# Reading a minibinder's interface with a phage tail assembly protein

The target is a phage tail assembly protein, or possibly one domain of it. Its site combines hydrophobic side chains on helices with loops bearing polar and charged groups.

Target sequence: MSSFTASRVVDIDGVELTVRELSVADVRKLMQEVSDQDLVNNVLFEDIRLSDLCLMTSVTKSQINDLRPSQLAKLLDACKEVNPHFFGMLGRLSKLHDKP

The 79-residue starting minibinder: SLPEWVRRRIRAKATRGVRMLRKAKASGNPKGFPLMVAFGIRLADDALRVMAQFPDSEFTPEERALRAEAQALVAELRQ

Predicted complex (target, then binder):
């Protein structure tokens, strides 16, 4: 059962959200999305857009607007736990030595 | 005006994107690194879309050069 639908319910300060593993189709959709003009969507997190959370979880745009950055960071941590292969790949692809 | 935390994030994303795109290009075969190209473009585009919302005077010469390189690499490697 769990191997076909990798998902988890998380509680972010009383807000119950489902976090799910991306399918190949989901990854393709994420890769095709054009950057938003919204500054916070694009740059609050280094590796993903806030709108990517709507693809990985049950969170809505309205809920994102009501959550604090620290709460969204906890949600992102849960996304990384449910999608370790996707985020591991991102880390490997973007890993550069941070040297002056 | 450009908030400092936004400036730092723009620089981080654009730098990472450009480094990924440079690496793909330097391989002589960017088609062999489709994920590196795709994610490099995503990172660069996130920064470029935000940079476009501020006047050029908000950016240092180094930041404008980074923007120009990001734009050129994205244009070359997207097609």
């Amino acid at each position: 059962m769990s191997s076909f639908t990798a998902s988890r319910v998380v509680d972010i300060d009383g807000v119950e959200l489902t976090v799910r593993e991306l399918s190949v189709a989901d990854v393709r959709k994420l890769m095709q999305e054009v950057s938003d003009q919204d500054l916070v969507n694009n740059v609050l997190f280094e590796d993903i857009r806030l709108s990517d959370l709507c693809l990985m979880t049950s969170v809505t745009k309205s809920q994102i607007n009501d959550l604090r950055p620290s709460q969204l960071a906890k949600l992102l941590d849960a996304c990384k736990e449910v999608n370790p292969h996707f985020f591991g790949m991102l880390g490997r692809l973007s890993k550069l030595h941070d040297k002056p | 005006s450009l908030p400092e935390w936004v400036r730092r994030r723009i620089r981080a994303k654009a730098t990472r994107g450009v480094r990924m795109l440079r690496k793909a290009k330097a391989s002589g075969n960017p088609k062999g690194f489709p994920l590196m190209v795709a994610f490099g473009i995503r990172l660069a585009d996130d920064a470029l879309r935000v940079m476009a919302q501020f006047p050029d005077s908000e950016f240092t010469p180094e930041e404008r050069a980074l923007r120009a390189e990001a734009q050129a690499l994205v244009a070359e490697l997207r097609q």

All structures and binding outcomes here are computed, and none comes from an assay. Each round mutates the current lead, initially the starting design, and is judged against it.

## The two contact helices

Round 1. On binder helix 2, Arg42 forms a salt bridge with target Asp52 and hydrogen-bonds to the Leu30 backbone. Binder Asp46 pairs with target Arg49 and hydrogen-bonds to Ser35. Is Arg42Pro/Asp46Asn affinity-enhancing, affinity-reducing or affinity-neutral?

Prediction: Strongly affinity-reducing. No reliable bound arrangement emerges. Both charges are removed and proline probably distorts the helix, but these effects cannot be separated.

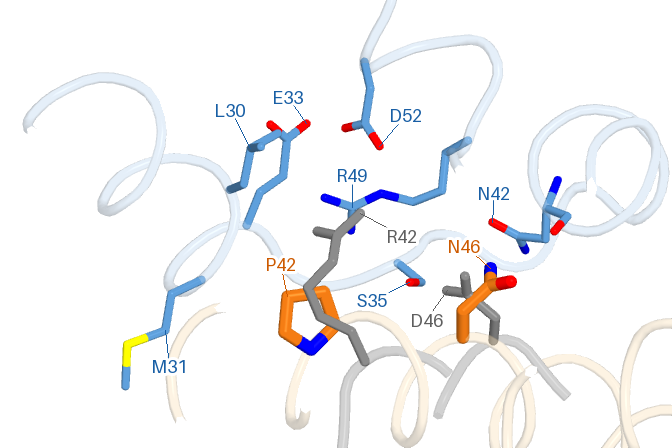
Arg42Pro/Asp46Asn near target Leu30, Ser35, Arg49 and Asp52, with old side chains gray, new ones orange and target residues blue. Here and below, any dashes link polar atoms that lie close in one sampled model; the discussion ignores those that don't recur across predictions.

Round 2. Binder Arg9, on helix 1, hydrogen-bonds to the backbone of target Val43 and Leu44, while binder loop residue Phe54 rests against target Leu39. Would Arg9Ile/Phe54Trp help or hurt the interaction?

Prediction: Hurt. Ile9 touches target Val43 and Glu46, and Trp54 finds no lasting partner. Isoleucine's side chain cannot donate hydrogen bonds, which may explain part of the loss.

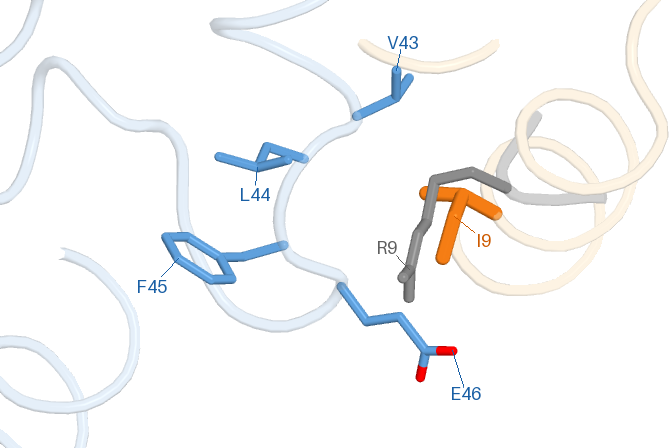
Arg9Ile beside target Val43, Leu44, Phe45 and Glu46.

Round 3. Just as Arg9 holds the target backbone at Val43 and Leu44, the binder's own Arg49, on helix 2, holds it at Ser35. Does Arg9Trp/Arg49Val leave binding unchanged?

Prediction: No, binding drops sharply. Trp9 lies against target Asn42 and Val43, and Val49 against Ser35 and Gln37. Both positions lose their backbone hydrogen bonds, as does binder Lys13, and packing apparently cannot compensate.

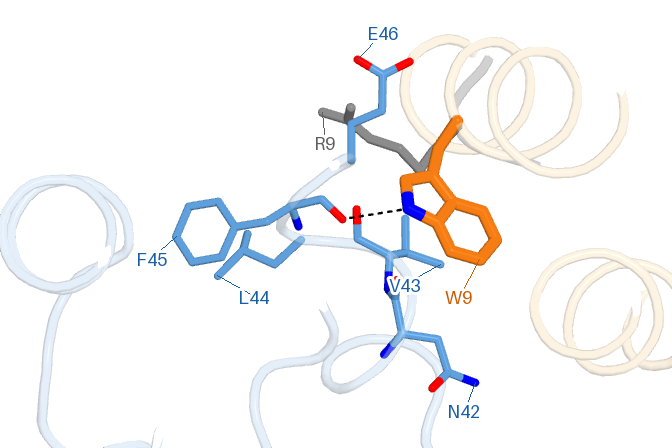
Arg9Trp beside target Asn42, Val43 and Leu44.

Round 4. Binder Trp5, on helix 1, covers target Leu39, Val43 and Leu44. If the binder carried Trp5Ile, would binding get stronger?

Prediction: No, it would weaken. Ile5 makes no persistent target contact. Though hydrophobic, it is probably too short to reach the patch that the indole ring spans.

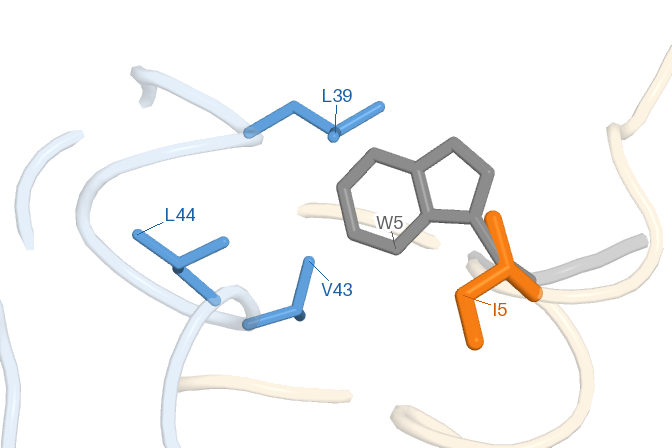
Trp5Ile facing target Leu39, Val43 and Leu44.

Round 5. Besides pairing with target Asp52, binder Arg42 contacts target Leu30, Met31 and the like-charged Arg49. Is Arg42Met affinity-enhancing, affinity-reducing or affinity-neutral?

Prediction: Affinity-reducing, by a wide margin. Met42 touches only target Arg49, and binder Asp46 loses its salt bridge too. Arginine's polar bonds seem to outweigh any repulsion from the nearby positive charge.

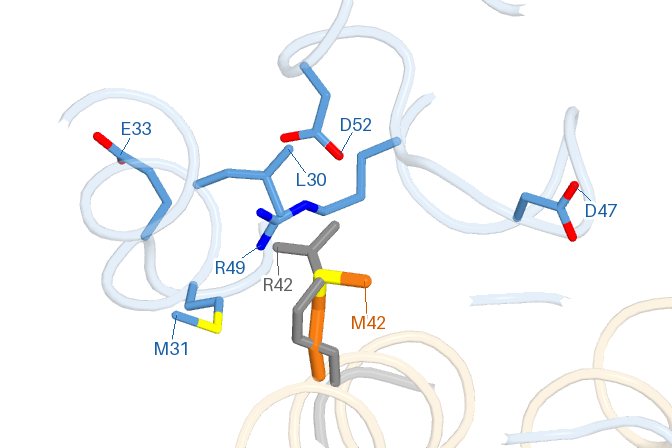
Arg42Met among target Leu30, Met31, Arg49 and Asp52.

Round 6. Binder Lys13, on helix 1, hydrogen-bonds to the target's Asn42 backbone and lies along Glu46. Would Lys13Met help or hurt?

Prediction: Hurt. Met13 meets target Val43 instead, and contacts elsewhere with target Leu93, Ser94 and Leu96 fall away. The lysine amine may help keep the helix seated.

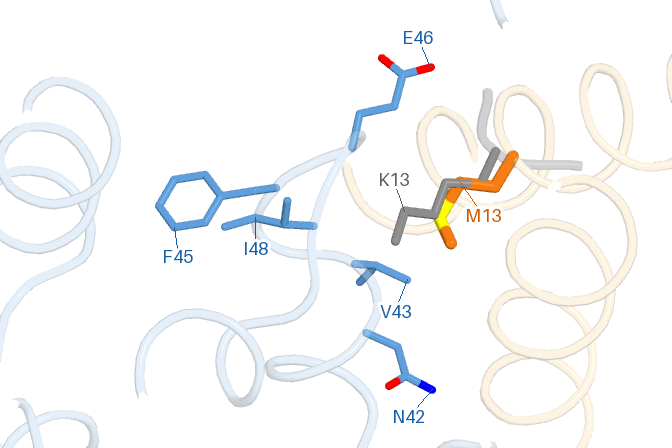
Lys13Met near target Asn42, Val43 and Glu46.

## The hydrophobic pocket and its charged neighbours

Round 7. Binder Phe39, on helix 2, nestles among target Met31, Phe86, Met89, Leu90 and Leu93, while binder Phe54 touches target Leu39. Does Phe39Trp/Phe54Ala leave binding unchanged?

Prediction: Yes, essentially unchanged. Trp39 retains target Met31, Phe86 and Leu90, whereas Ala54 has no stable contact. Gains elsewhere, such as binder Val6 against target Val43, may offset the losses. Neither mutation is kept.

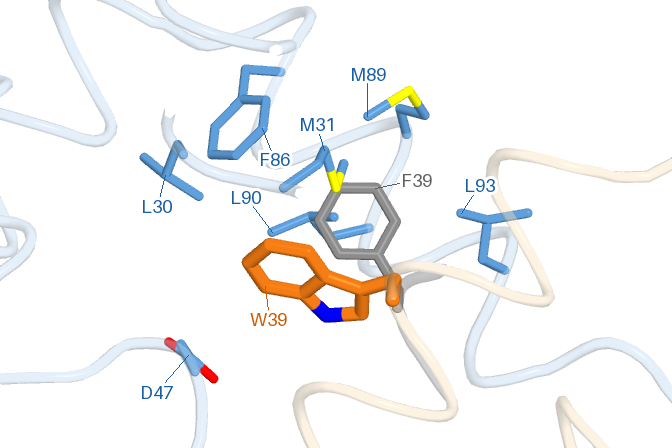
Phe39Trp among target Met31, Phe86, Met89, Leu90 and Leu93.

Round 8. Binder Asp46 engages target Ser35, Asn42 and Arg49. With Asp46His, would binding get stronger?

Prediction: No, it would weaken instead. His46 merely leans on target Arg49. Losing the salt bridge and the hydrogen bonds to Ser35 is the likely cost of this bulkier, mostly neutral ring.

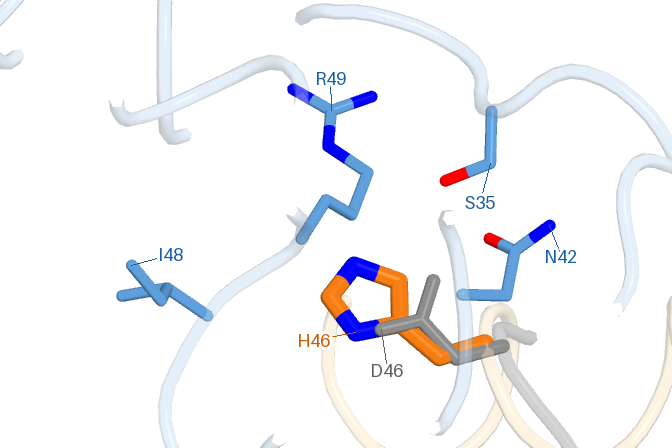
Asp46His beside target Ser35, Asn42 and Arg49.

Round 9. Binder Arg9 bonds to the backbone of target Val43 and Leu44, and binder Arg42 pairs with target Asp52. Is Arg9Lys/Arg42Glu affinity-enhancing, affinity-reducing or affinity-neutral?

Prediction: Severely affinity-reducing. The variant cannot be placed on the target with confidence. Lys9 keeps its charge, so repulsion between Glu42 and target Asp52 is the likelier cause, though it is not isolated.

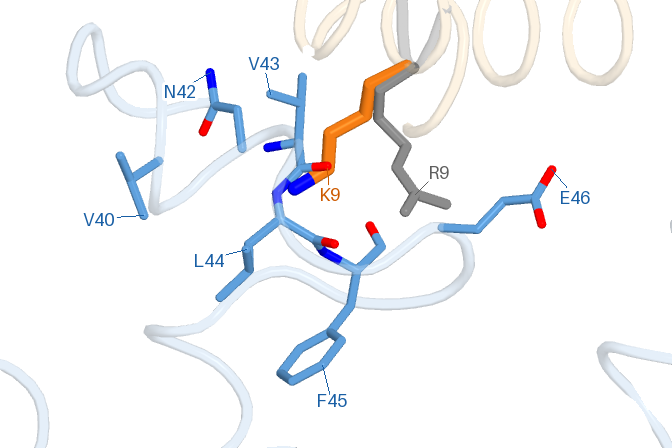
Arg9Lys, overlaid on the earlier design's pose, near target Val43, Leu44 and Glu46.

Round 10. Binder Arg16, on helix 1, pairs with target Asp47 and hydrogen-bonds to Ser94 and the Glu46 backbone. Binder Arg42 holds target Asp52. Would Arg16Pro/Arg42Asp help or hurt?

Prediction: Hurt, badly. There is no trustworthy complex to inspect. Proline within a helix and an acid facing target Asp52 could both contribute.

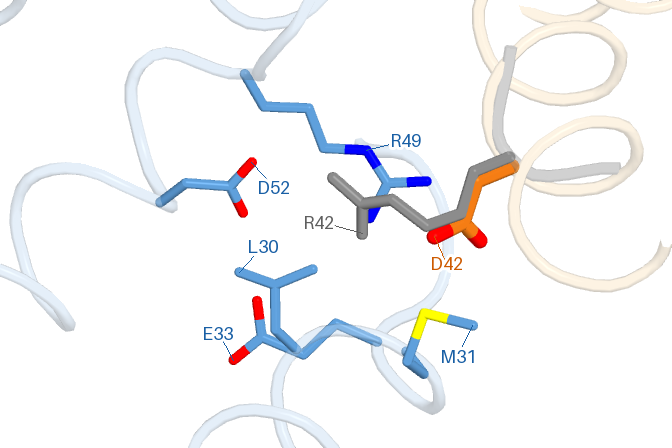
Arg42Asp, overlaid on the earlier design's pose, near target Leu30, Arg49 and Asp52.

## Along helix 2 and the rim of the site

Round 11. On helix 2, binder Leu35 touches target Met31 and Met89, and binder Arg49 bonds to the target's Ser35 backbone. Does Leu35Met/Arg49Thr leave binding unchanged?

Prediction: No, binding goes up, and this variant becomes the current lead. Met35 touches target Met89, and Thr49 meets target Gln37. These sparser contacts do not explain the gain, and neither mutation can be credited alone.

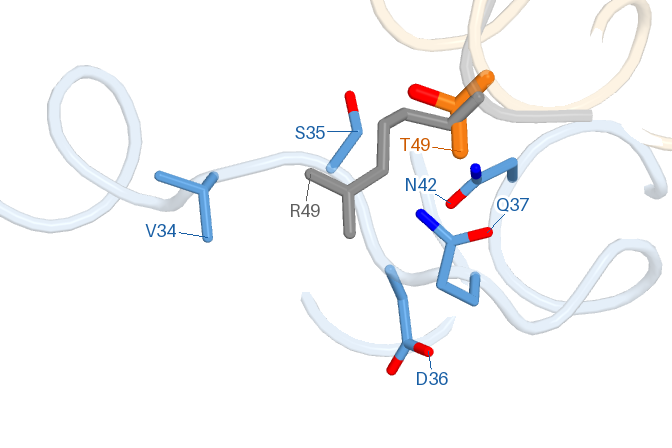
Arg49Thr beside target Ser35, Asp36 and Gln37.

Round 12. Binder Lys23, on helix 1, only grazes target Leu96 and His97. If the binder carried Lys23Arg, would binding get stronger?

Prediction: No, it would stay about the same. Arg23 settles against target Leu96, but this peripheral contact probably adds little. Lysine stays.

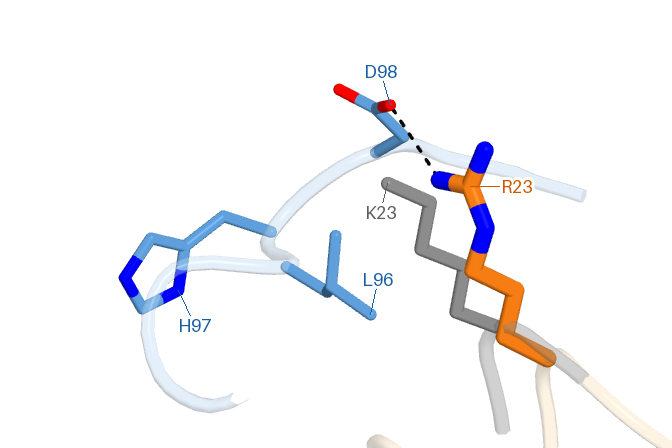
Lys23Arg near target Leu96, His97 and Asp98.

Round 13. Binder Asp46 bonds to target Ser35 and Arg49. A helical turn away, binder Val50 touches target Leu39 and Asn42. Is Asp46Ser/Val50Ile affinity-enhancing, affinity-reducing or affinity-neutral?

Prediction: Affinity-reducing. Ser46 hydrogen-bonds to target Asn42 and Arg49, and Ile50 additionally reaches target Val43. As with histidine at position 46, the missing salt bridge is a plausible cause, although Ile50 may contribute.

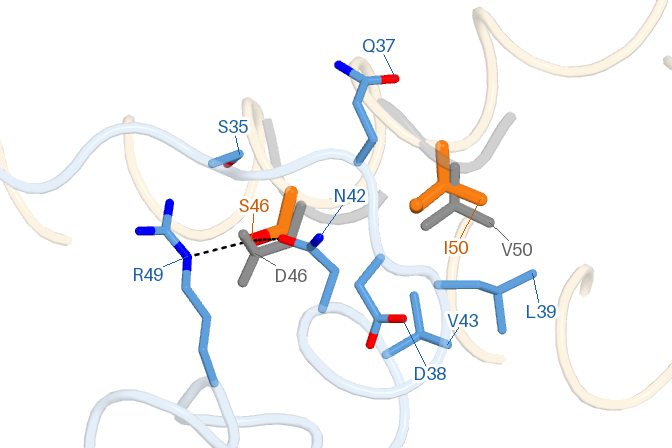
Asp46Ser/Val50Ile facing target Leu39, Asn42, Val43 and Arg49.

Round 14. In the current lead, Phe39 contacts target Met31, Phe86, Met89 and Leu90. Would Phe39Ile help or hurt?

Prediction: Neither, really, so phenylalanine stays. Ile39 keeps only target Met31 and Leu90. Together with the tryptophan variant, this suggests that the pocket accepts hydrophobic groups of different sizes.

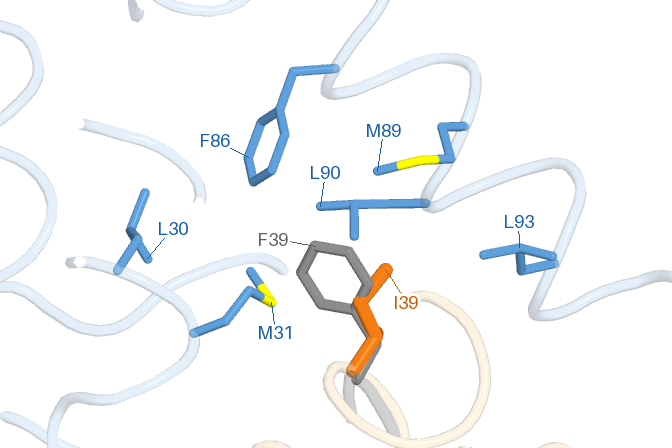
Phe39Ile among target Met31, Phe86, Met89 and Leu90.

Round 15. On helix 2, binder Met36 rests against target Leu93, and binder Thr49 against target Gln37. Does Met36Leu/Thr49Asn leave binding unchanged?

Prediction: No, binding rises, and both mutations join the current lead. The existing contacts persist, while Asn49 adds hydrogen bonds to target Ser35 and the Asp36 backbone. Its amide plausibly suits this loop, though Leu36 may share the credit.

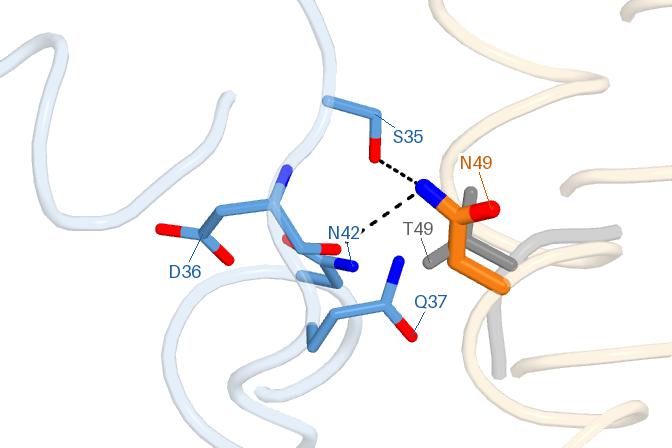
Thr49Asn beside target Ser35, Asp36 and Gln37.

Round 16. Binder Leu43, on helix 2, scarcely reaches target Glu46. With Leu43Tyr, would binding get stronger?

Prediction: Yes, it would strengthen, and the mutation is kept. Tyr43 lies against target Asp47 and hydrogen-bonds to its backbone. The longer, hydroxyl-tipped side chain apparently more than repays the loss of binder Arg16's bond to the target's Glu46 backbone.

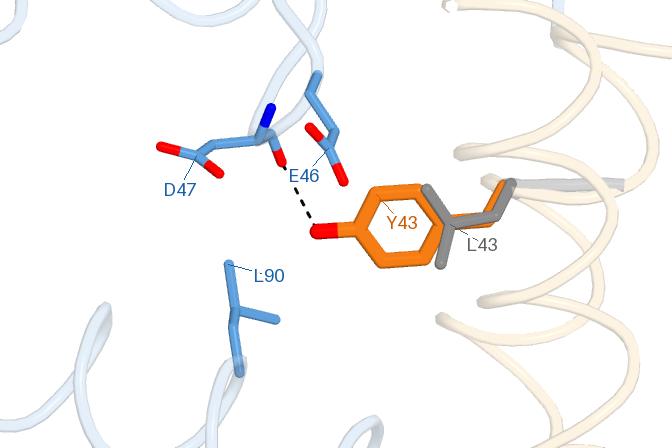
Leu43Tyr near target Glu46, Asp47 and Leu90.

## The whole interface

The best design comes from round 16. It carries Leu35Met/Met36Leu/Leu43Tyr/Arg49Asn relative to the start and is predicted to bind far better, with a confidently modelled interface.

Final sequence: SLPEWVRRRIRAKATRGVRMLRKAKASGNPKGFPMLVAFGIRYADDALNVMAQFPDSEFTPEERALRAEAQALVAELRQ

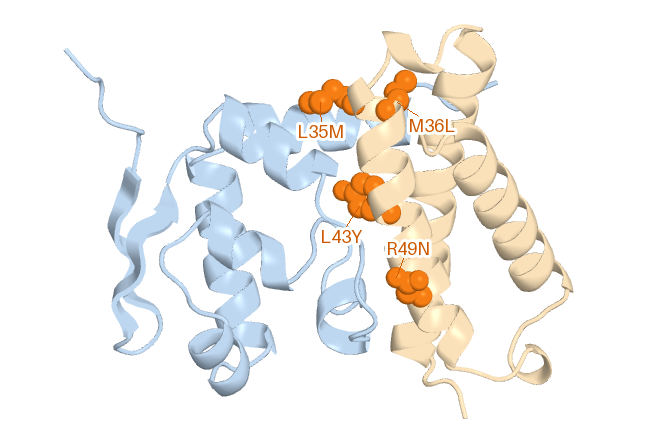
The final complex, with the target pale blue, the binder pale orange and side chains that differ from the start as orange spheres.

The predictions favor matched charges on binder helix 2: arginine at 42 for target Asp52, and aspartate at 46 for target Arg49. On helix 1, they favor a broad aromatic ring at 5 over target Leu39, Val43 and Leu44, with binder Arg9 and Lys13 donating hydrogen bonds to the target backbone. Binder Arg16 pairs with target Glu46 and Asp47, though it is never tested alone.

Backbone hydrogen bonds also appear to suit binder Tyr43 and Asn49, with the clearer evidence for tyrosine. Binder positions 35, 36 and 39 supply hydrophobic packing, with room for different sizes at 39, while 23 accepts lysine or arginine.

The predictions argue against neutralising or reversing the charge at binder position 42, removing the acid at 46, shrinking Trp5, or trading the donors at 9 and 13 for hydrophobic groups. Proline in either contact helix also looks risky, although it appears only alongside other mutations.